Heavy-chain changes in a modelled antibody against a bacterial cupin domain protein

The antibody covers a mixed patch on its target, a cupin domain-containing protein from a Nitrospirota bacterium. A helix supplies greasy side chains beside acidic and polar ones, neighbouring strands add a positively charged arginine and more hydrophobic surface, and proline-rich loops border the patch. A good partner therefore has to satisfy charge and polarity while also burying hydrophobic groups. The binder is an antibody Fv, a heavy and a light variable domain.

Target sequence: MILRKASDMKRTWCGALIALLWLGGCAAVPSPGAPDFSRPEIADLQAQLERDPIRPGETVRITRLVESPDMSGLLVQIQGAMPPHFHKRTQEVIYLLRGEGMLQLGTERMPIKAGAVVRVPAGRMHTFTSQGPAPAVFFVVTTPRWDEQDRVMAPE
Starting binder, heavy chain then light chain: VH: EVQLVESGGGLVQPGGSLRLSCAASGFGLFIFSMHWVRQAPGKGLEWVASISSLFGITSYADSVKGRFTISADTSKNTAYLQMNSLRAEDTAVYYCARASRRPDKLTGYYTNVIDYWGQGTLVTVSS VL: DIQMTQSPSSLSASVGDRVTITCRASQSIYNNLAWYQQKPGKAPKLLIYSASTLQSGVPSRFSGSRSGTDFTLTISSLQPEDFATYYCQQSFNNVFTFGQGTKVEIK

Backbone model:
Amino acid sequence: MILRKASDMKRTWCGALIALLWLGGCAAVPSPGAPDFSRPEIADLQAQLERDPIRPGETVRITRLVESPDMSGLLVQIQGAMPPHFHKRTQEVIYLLRGEGMLQLGTERMPIKAGAVVRVPAGRMHTFTSQGPAPAVFFVVTTPRWDEQDRVMAPE
Amino acid sequence: EVQLVESGGGLVQPGGSLRLSCAASGFGLFIFSMHWVRQAPGKGLEWVASISSLFGITSYADSVKGRFTISADTSKNTAYLQMNSLRAEDTAVYYCARASRRPDKLTGYYTNVIDYWGQGTLVTVSS
Amino acid sequence: DIQMTQSPSSLSASVGDRVTITCRASQSIYNNLAWYQQKPGKAPKLLIYSASTLQSGVPSRFSGSRSGTDFTLTISSLQPEDFATYYCQQSFNNVFTFGQGTKVEIK
Repeated sequence: MILRKASDMKRTWCGALIALLWLGGCAAVPSPGAPDFSRPEIADLQAQLERDPIRPGETVRITRLVESPDMSGLLVQIQGAMPPHFHKRTQEVIYLLRGEGMLQLGTERMPIKAGAVVRVPAGRMHTFTSQGPAPAVFFVVTTPRWDEQDRVMAPE
Repeated sequence: EVQLVESGGGLVQPGGSLRLSCAASGFGLFIFSMHWVRQAPGKGLEWVASISSLFGITSYADSVKGRFTISADTSKNTAYLQMNSLRAEDTAVYYCARASRRPDKLTGYYTNVIDYWGQGTLVTVSS
Repeated sequence: DIQMTQSPSSLSASVGDRVTITCRASQSIYNNLAWYQQKPGKAPKLLIYSASTLQSGVPSRFSGSRSGTDFTLTISSLQPEDFATYYCQQSFNNVFTFGQGTKVEIK
């Protein structure tokens, strides 16, 4: 190791110690703080709500909690009625943490309340209307990773 | 700015009832957990009850279980403490308090931390 | 039920003194401990949470530490505004418990 590197370093060996001296190749070195998807990711739902509450006049507010290349975990707050929509390639599992309202999934309409778990297939029209005194709060898992550009608004 | 305003204290006979109110402003009561903490004259602080409107969880000190009920009206941004079967030892200043979720920097886990208090309302239970 | 034993119950000190207050939990509570300051006729004020994390706006002369079930609040150089009663409070479960309090008085 050292013999090969020493002749080529360029001596460039310049760092604080022998092993630091890969400065010429540093373009591939990730920035400090880049996500390490091999490590556990911990989020606190209530802390994120405290930092990013739904605002007066907003119908929906989405906070990204956890993420990997293949999925997103989202905190979603809803007040009032969302416009109907679907996702071209994204499947969702939604868990209603607090609140109540009317879910429309395709042509079916059903009331749901805290504790409900719903799977929304990709391409399936859906919407939700909050009917409680406070905003509805969902935890949503998407697969693949959530992409705003994947969402398509319906005429109704 | 965060404000908590208690009301509903007063003089009551043993066995009586009172309802305390805590009007919150500067934050959404639907998000933060709310607490009642009391302090008898010349004594220390005693936690009484908490409510998390987000998770639908209530908790009570053993000294008040079965007699006191904490509740919240998120549309009015107001918390309540219904106190029944009052006893002389319930005489205290009752503080309304808010808790927020705070991380432990060493472990990354979160806990509830009371960070704002009202000015208190006096409840006197006297025969 | 988790009990918090706070000592001393009172102490006398002069401006500039180093003041140390201790709390012992009856079982492990990890770092789930906060310290509060209360002045007469006023509501308590948060000083320290998670055993050692200083609340925003609190002067750096305040510090907290933990050794097992023993917790310590330290004021490195007492100021006139620090004469007050101090409480520890555990929050390990959904049941909160305060220590009995320590009154810090002018010598």

Binder residues carry the prefix H: or L: and are numbered sequentially along each chain; residues without a prefix belong to the target. The structures and the effects of every change described here were computed from modelled interfaces, and none was measured in an experiment.

In the starting model the heavy chain does the work. In its first loop, H:Phe30 makes a backbone hydrogen bond to Arg98 and packs against Arg98, Ala134 and Pro135. H:Ile31 makes a backbone hydrogen bond to Gln46 and packs on Leu49 and Glu50, while H:Phe32 lies against Glu50. In the second loop, H:Leu54 packs on Gln46, Leu49 and Arg98. In the third, H:Arg101 forms a salt bridge with Asp44, makes a backbone hydrogen bond to Glu50 and packs on Gln46, Ala47 and Glu50, and H:Tyr110 packs on Asp44 and Ala47. This starting binder is the first reference.

The first design changes one residue in the second heavy-chain loop, H:Ser53→Tyr. The serine is small and only grazes Arg98. With the reference as the baseline, H:Ser53→Tyr is predicted to lower affinity for the target by a large margin. The model does not settle on a reliable placement for the variant, so its contacts cannot be read. Tyrosine is much bulkier than serine, and it may not be accommodated beside H:Phe30. The reference stays as it was.

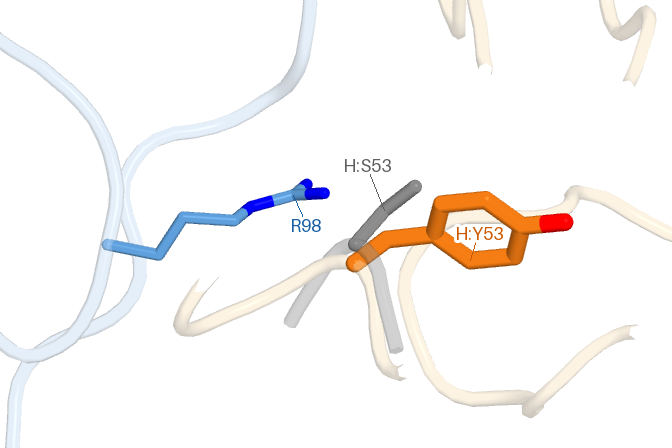
H:Ser53→Tyr laid onto the earlier design's pose, with the old side chain in gray, the new one in orange and target residue Arg98 in blue. Dashes in these pictures mark polar contacts in a single prediction; the description keeps to bonds found in a majority of the models.

The second design makes the same H:Ser53→Tyr change together with H:Phe30→Tyr. H:Phe30 is the residue that packs on Arg98, Ala134 and Pro135 and bonds to Arg98 through its backbone. The pair, H:Phe30→Tyr with H:Ser53→Tyr, is predicted to render the binder more potent at binding the target. H:Tyr30 now hydrogen-bonds to Gln77 and still packs on Ala134 and Pro135, while H:Tyr53 takes over the backbone hydrogen bond to Arg98 and packs on that arginine. H:Phe55 also gains contact with Leu97. The likely benefit is that tyrosine keeps an aromatic ring at position 30 and adds a polar hydroxyl. This design becomes the reference, with both tyrosines carried forward.

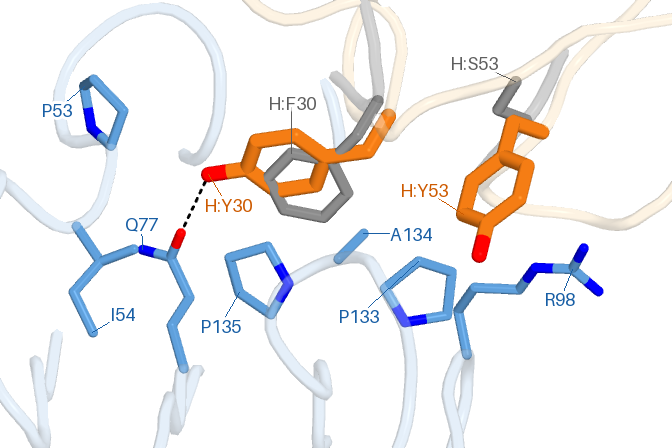
H:Phe30→Tyr and H:Ser53→Tyr, shown with target residues Pro53, Ile54, Gln77, Arg98, Pro133, Ala134 and Pro135.

The third design combines four changes: H:Phe32→Asp, H:Leu54→Ser, H:Gly108→Ile and H:Tyr110→Ala. In the reference, H:Phe32 packs on Glu50, H:Leu54 on Gln46, Leu49, Leu97 and Val137, and H:Tyr110 on Asp44 and Ala47; H:Gly108 merely brushes Ile42. If this binder is edited by all four changes, it is expected to bind the target far less strongly. No dependable contacts emerge from the model. The set removes three hydrophobic or aromatic side chains and puts a negative charge where H:Phe32 faces Glu50, which plausibly hurts, but the four effects cannot be separated. The reference is unchanged.

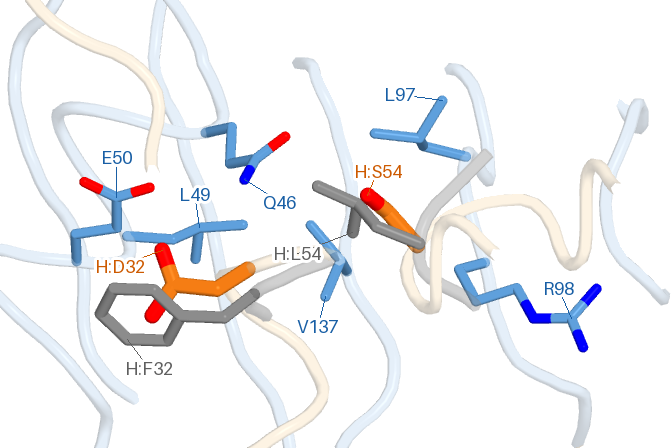
H:Phe32→Asp and H:Leu54→Ser laid onto the earlier design's pose, with target residues Gln46, Leu49, Glu50, Leu97, Arg98 and Val137.

The fourth design returns to position 53 with H:Tyr53→Leu. The tyrosine packs on Arg98 and bonds to it through its backbone. With the reference as the baseline, H:Tyr53→Leu is predicted to lower affinity for the target greatly. The modelled placement is too uncertain to show what leucine touches. Leucine is hydrophobic but has neither an aromatic ring nor a charge to offer the arginine, which may explain the loss. The reference keeps H:Tyr53.

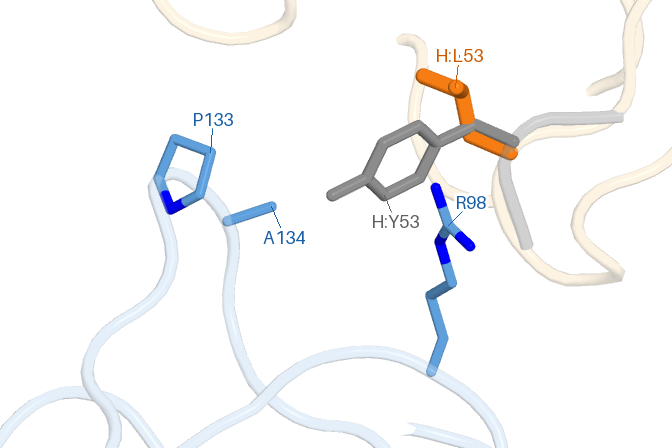
H:Tyr53→Leu laid onto the earlier design's pose, with target residues Arg98, Pro133 and Ala134.

The fifth design is H:Ile31→Asn, in the first heavy-chain loop. The isoleucine packs on Leu49 and Glu50, and its backbone bonds to Gln46. H:Ile31→Asn is predicted to render the binder much less potent at binding the target. The variant has no trustworthy pose, so the fate of the backbone bond is unknown. A polar amide is probably a poor substitute for a greasy side chain next to Leu49. The reference keeps H:Ile31.

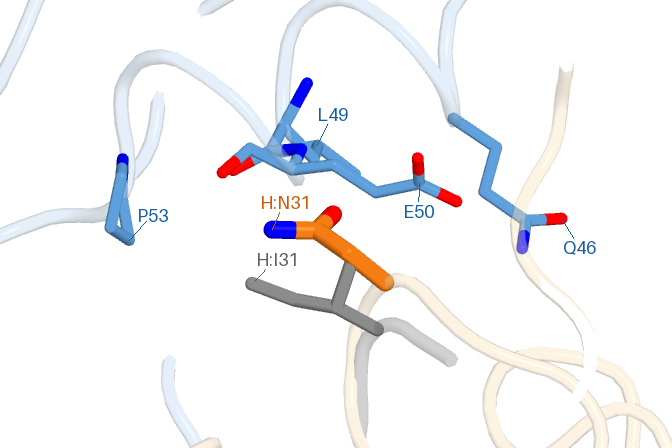
H:Ile31→Asn laid onto the earlier design's pose, with target residues Gln46, Leu49, Glu50 and Pro53.

The sixth design changes the neighbouring residue, H:Phe32→Met. The phenylalanine packs on Glu50. If this binder is edited by H:Phe32→Met, it is predicted to bind the target far less strongly. Again the model gives no clear account of the new contacts. Methionine is hydrophobic too, so the loss suggests that the flat, rigid aromatic ring matters here. The reference does not change.

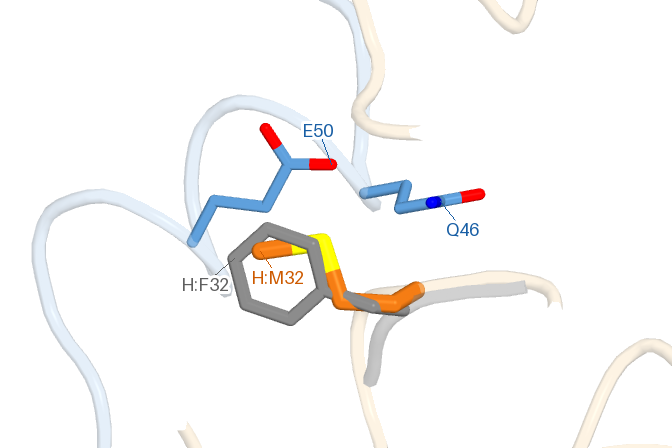
H:Phe32→Met laid onto the earlier design's pose, with target residues Gln46 and Glu50.

The seventh design makes four changes: H:Ile31→Phe, H:Leu54→Ile, H:Ser100→Gly and H:Thr107→Asp. H:Ile31 and H:Leu54 hold the contacts already described, H:Ser100 only skims Glu50, and H:Thr107 has no steady contact. With the reference as the baseline, this combination is predicted to lower affinity for the target. H:Phe31 keeps the backbone bond to Gln46 and the packing on Leu49, but exchanges Glu50 for Pro53. H:Ile54 keeps Leu49 and touches Arg98, yet loses Gln46, Leu97 and Val137. H:Gly100 still skims Glu50, and H:Asp107 just reaches Ile42. Elsewhere, H:Tyr30 loses its hydrogen bond to Gln77 and H:Phe55 its contact with Leu97. The altered hydrophobic shapes may fit less well, though no single change can be blamed. The reference stands.

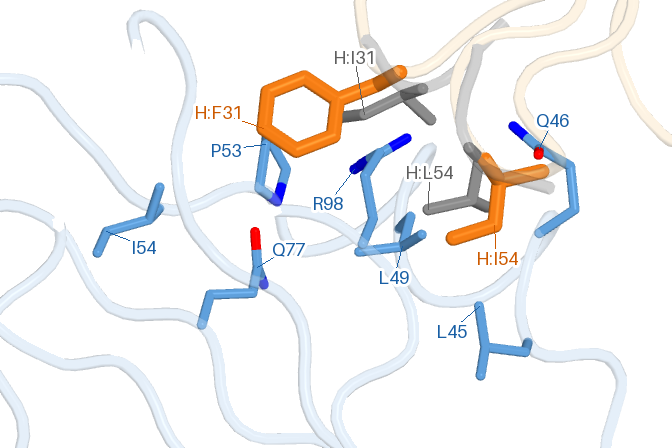
H:Ile31→Phe and H:Leu54→Ile, with target residues Leu45, Gln46, Leu49, Pro53, Ile54, Gln77 and Arg98.

The eighth design is H:Tyr53→Glu, replacing the ring that packs on Arg98 with an acidic side chain. H:Tyr53→Glu is predicted to render the binder neither more nor less potent at binding the target. H:Glu53 keeps the backbone hydrogen bond to Arg98 and forms a salt bridge with it. The attraction between opposite charges probably compensates for the lost aromatic packing. With no predicted gain, the reference retains H:Tyr53.

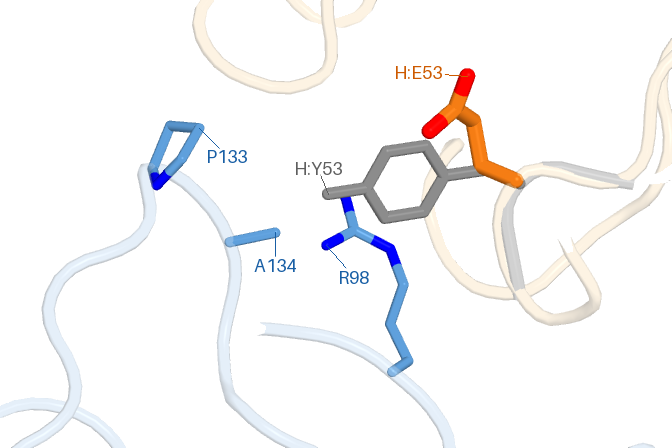
H:Tyr53→Glu, with target residues Arg98, Pro133 and Ala134.

The ninth design pairs H:Tyr53→Glu with H:Tyr30→Phe. H:Tyr30 hydrogen-bonds to Gln77 and packs on Ala134 and Pro135. If this binder is edited by both changes, it is predicted to bind the target far less strongly. The contacts cannot be resolved with confidence. Since H:Glu53 beside H:Tyr30 is predicted to hold level, the comparison points to the missing hydroxyl at position 30 as the likely cause. The reference keeps both tyrosines.

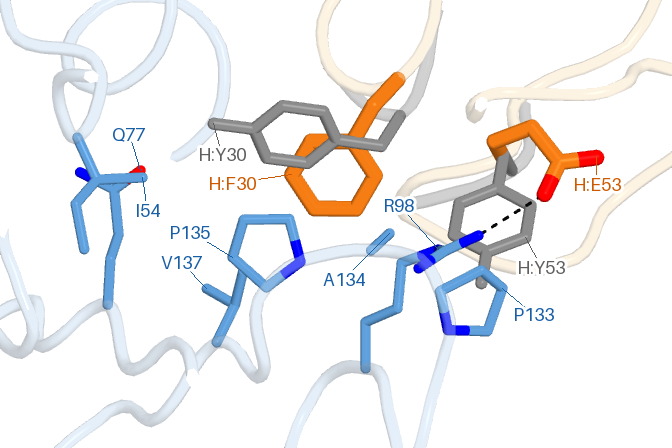
H:Tyr30→Phe and H:Tyr53→Glu, with target residues Ile54, Gln77, Arg98, Pro133, Ala134, Pro135 and Val137.

The tenth design is H:Ser52→Asn, in the second heavy-chain loop, where the serine makes no steady contact with the target. With the reference as the baseline, H:Ser52→Asn is predicted to raise affinity for the target. H:Asn52 forms a hydrogen bond with Gln46, and H:Phe55 also comes to pack on Gln46. The longer, polar asparagine likely reaches a polar partner that serine does not. H:Asn52 is carried forward in the new reference.

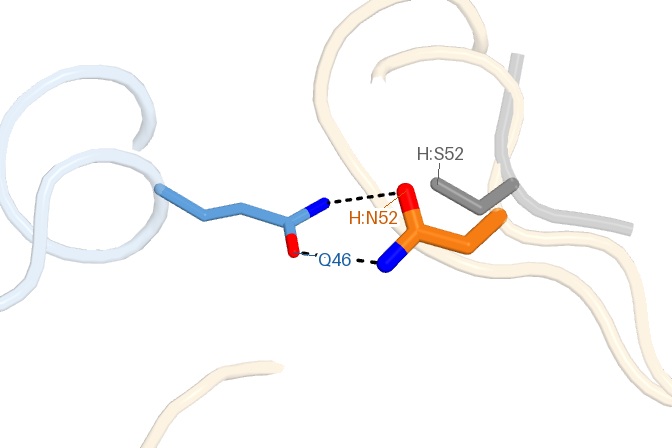
H:Ser52→Asn, with target residue Gln46.

The eleventh design combines H:Gly56→Ala, H:Ser100→Ala, H:Leu106→Asp and H:Tyr109→Leu. H:Gly56 lightly touches Arg98 and H:Ser100 lightly touches Glu50, while H:Leu106 and H:Tyr109 have no steady contacts. The four changes together are predicted to render the binder more potent at binding the target. H:Leu109 now packs on Ile42, a plausible hydrophobic match, and H:Tyr30 gains packing on Leu49. H:Ala56 and H:Ala100 touch the target as faintly as before, and H:Asp106 does not reach it. How much each change contributes remains unknown. All four enter the new reference.

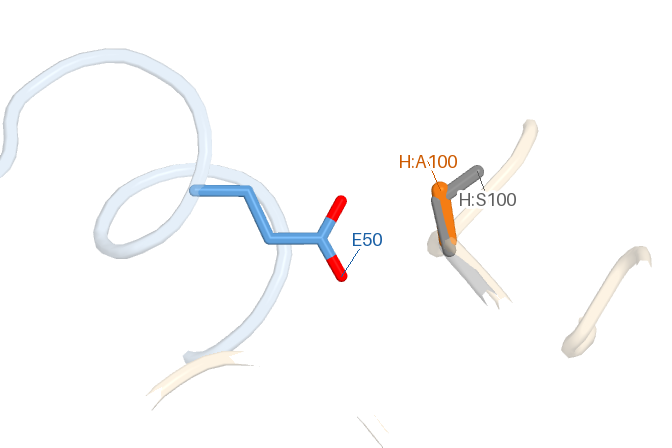
H:Ser100→Ala, with target residue Glu50.

The twelfth design is H:Ile31→Leu, a swap between hydrophobic residues of equal size at the position that packs on Leu49 and Glu50. If this binder is edited by H:Ile31→Leu, it is predicted to bind the target less strongly. H:Leu31 keeps the backbone bond to Gln46 and the packing on Leu49, but trades Glu50 for Pro53. H:Tyr30 loses its contacts with Leu49 and Val137 and its hydrogen bond to Gln77. The branching of isoleucine, rather than hydrophobicity alone, seems to suit this spot. The reference keeps H:Ile31.

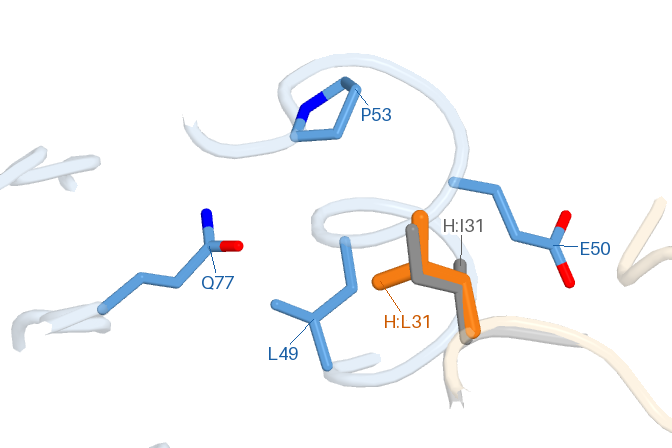
H:Ile31→Leu, with target residues Leu49, Glu50, Pro53 and Gln77.

The thirteenth design changes H:Tyr30→Ser, H:Ile31→Arg, H:Asn52→Tyr and H:Tyr110→Phe. In the reference, H:Tyr30 packs on Leu49, Ala134, Pro135 and Val137 and bonds to Gln77; H:Ile31 packs on Leu49 and Glu50, with its backbone bonded to Gln46; H:Asn52 bonds to Gln46; and H:Tyr110 packs on Asp44 and Ala47. With the reference as the baseline, this set is predicted to lower affinity for the target drastically. The model offers no reliable replacement contacts. Losing the large ring at position 30 and the greasy side chain at 31 may both matter, but the design cannot apportion the damage. The reference remains.

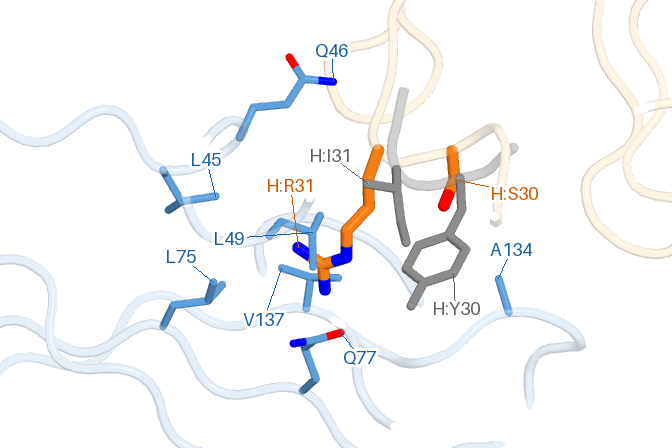
H:Tyr30→Ser and H:Ile31→Arg laid onto the earlier design's pose, with target residues Leu45, Gln46, Leu49, Leu75, Gln77, Ala134 and Val137.

The fourteenth design is H:Arg101→Val, in the third heavy-chain loop. The arginine forms the salt bridge with Asp44, packs on Gln46, Ala47 and Glu50, and makes a backbone bond to Glu50. H:Arg101→Val is predicted to render the binder far less potent at binding the target. H:Val101 keeps the backbone bond and the packing on Gln46 and Ala47, but the salt bridge and the packing on Glu50 disappear. An uncharged valine cannot pair with Asp44, which is the likely reason. The reference keeps H:Arg101.

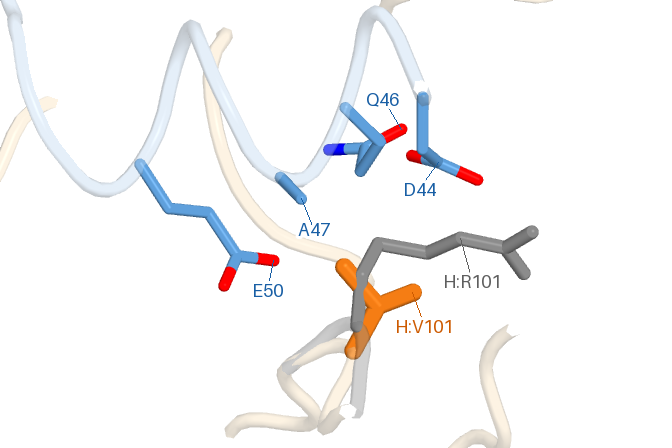
H:Arg101→Val, with target residues Asp44, Gln46, Ala47 and Glu50.

The fifteenth design changes H:Ile57→Thr in the second heavy-chain loop and L:Gln55→Glu in the second light-chain loop. Neither original residue has a steady contact with the target. If this binder is edited by both changes, it is predicted to bind the target just as strongly. Neither new residue makes a steady contact either, which fits the level result. The reference is kept.

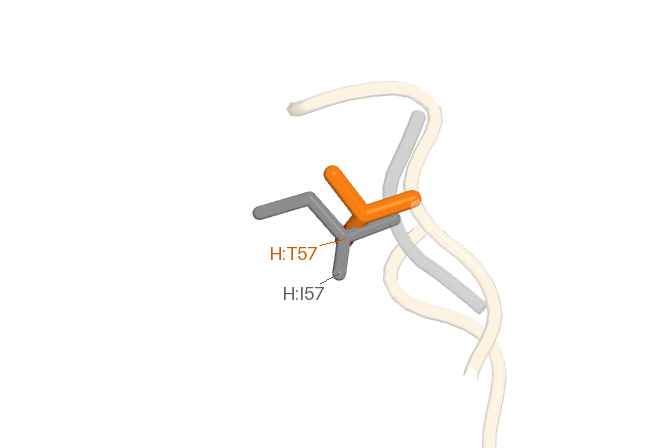
H:Ile57→Thr, with no target residue close enough to be drawn.

The best design overall is therefore the one reached with the eleventh. Relative to the start it carries H:Phe30→Tyr, H:Ser52→Asn, H:Ser53→Tyr, H:Gly56→Ala, H:Ser100→Ala, H:Leu106→Asp and H:Tyr109→Leu. It is predicted to bind far more strongly than the starting binder, though confidence in its modelled interface is only moderate.

Final binder, heavy chain then light chain: VH: EVQLVESGGGLVQPGGSLRLSCAASGFGLYIFSMHWVRQAPGKGLEWVASINYLFAITSYADSVKGRFTISADTSKNTAYLQMNSLRAEDTAVYYCARAARRPDKDTGLYTNVIDYWGQGTLVTVSS VL: DIQMTQSPSSLSASVGDRVTITCRASQSIYNNLAWYQQKPGKAPKLLIYSASTLQSGVPSRFSGSRSGTDFTLTISSLQPEDFATYYCQQSFNNVFTFGQGTKVEIK

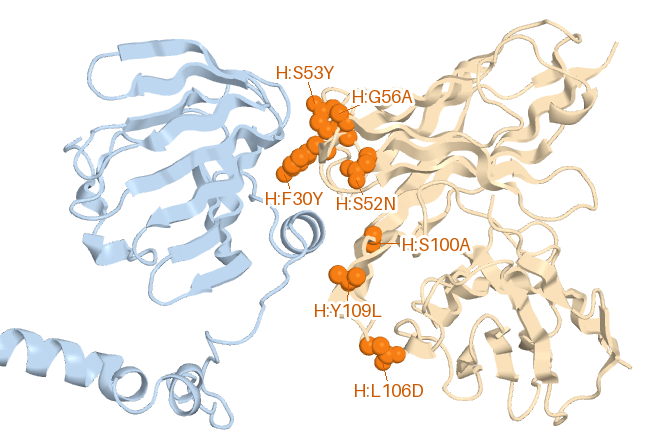
The whole final complex, with the target in pale blue, the binder in pale orange and the side chains that differ from the start as orange spheres.

For this target, the predictions favor a heavy chain that matches each part of the patch in kind. Position 30 favors tyrosine, whose ring packs near Ala134 and Pro135 and which also hydrogen-bonds to Gln77; phenylalanine serves in the starting binder but fares badly once position 53 is tyrosine or glutamate. Position 53 should then offer Arg98 an aromatic or acidic side chain, not leucine. Position 31 favors isoleucine: asparagine and leucine are each predicted to weaken binding, and phenylalanine and arginine appear only in weaker combinations. Position 32 favors phenylalanine over methionine, and aspartate there appears only in a poor combination. Position 52 benefits from asparagine facing Gln46, and position 101 needs arginine's positive charge opposite Asp44.

Other lessons are more tentative. Leucine at 54 and tyrosine at 110 make broad contacts worth keeping, but their replacements were only tried alongside other changes. Leucine at 109 gains Ile42, although its own share of the benefit is unproven. The main things to avoid are losing the charge at 101, putting a polar side chain at 31, and judging positions 30 and 53 separately, since the predicted value of one depends on the other.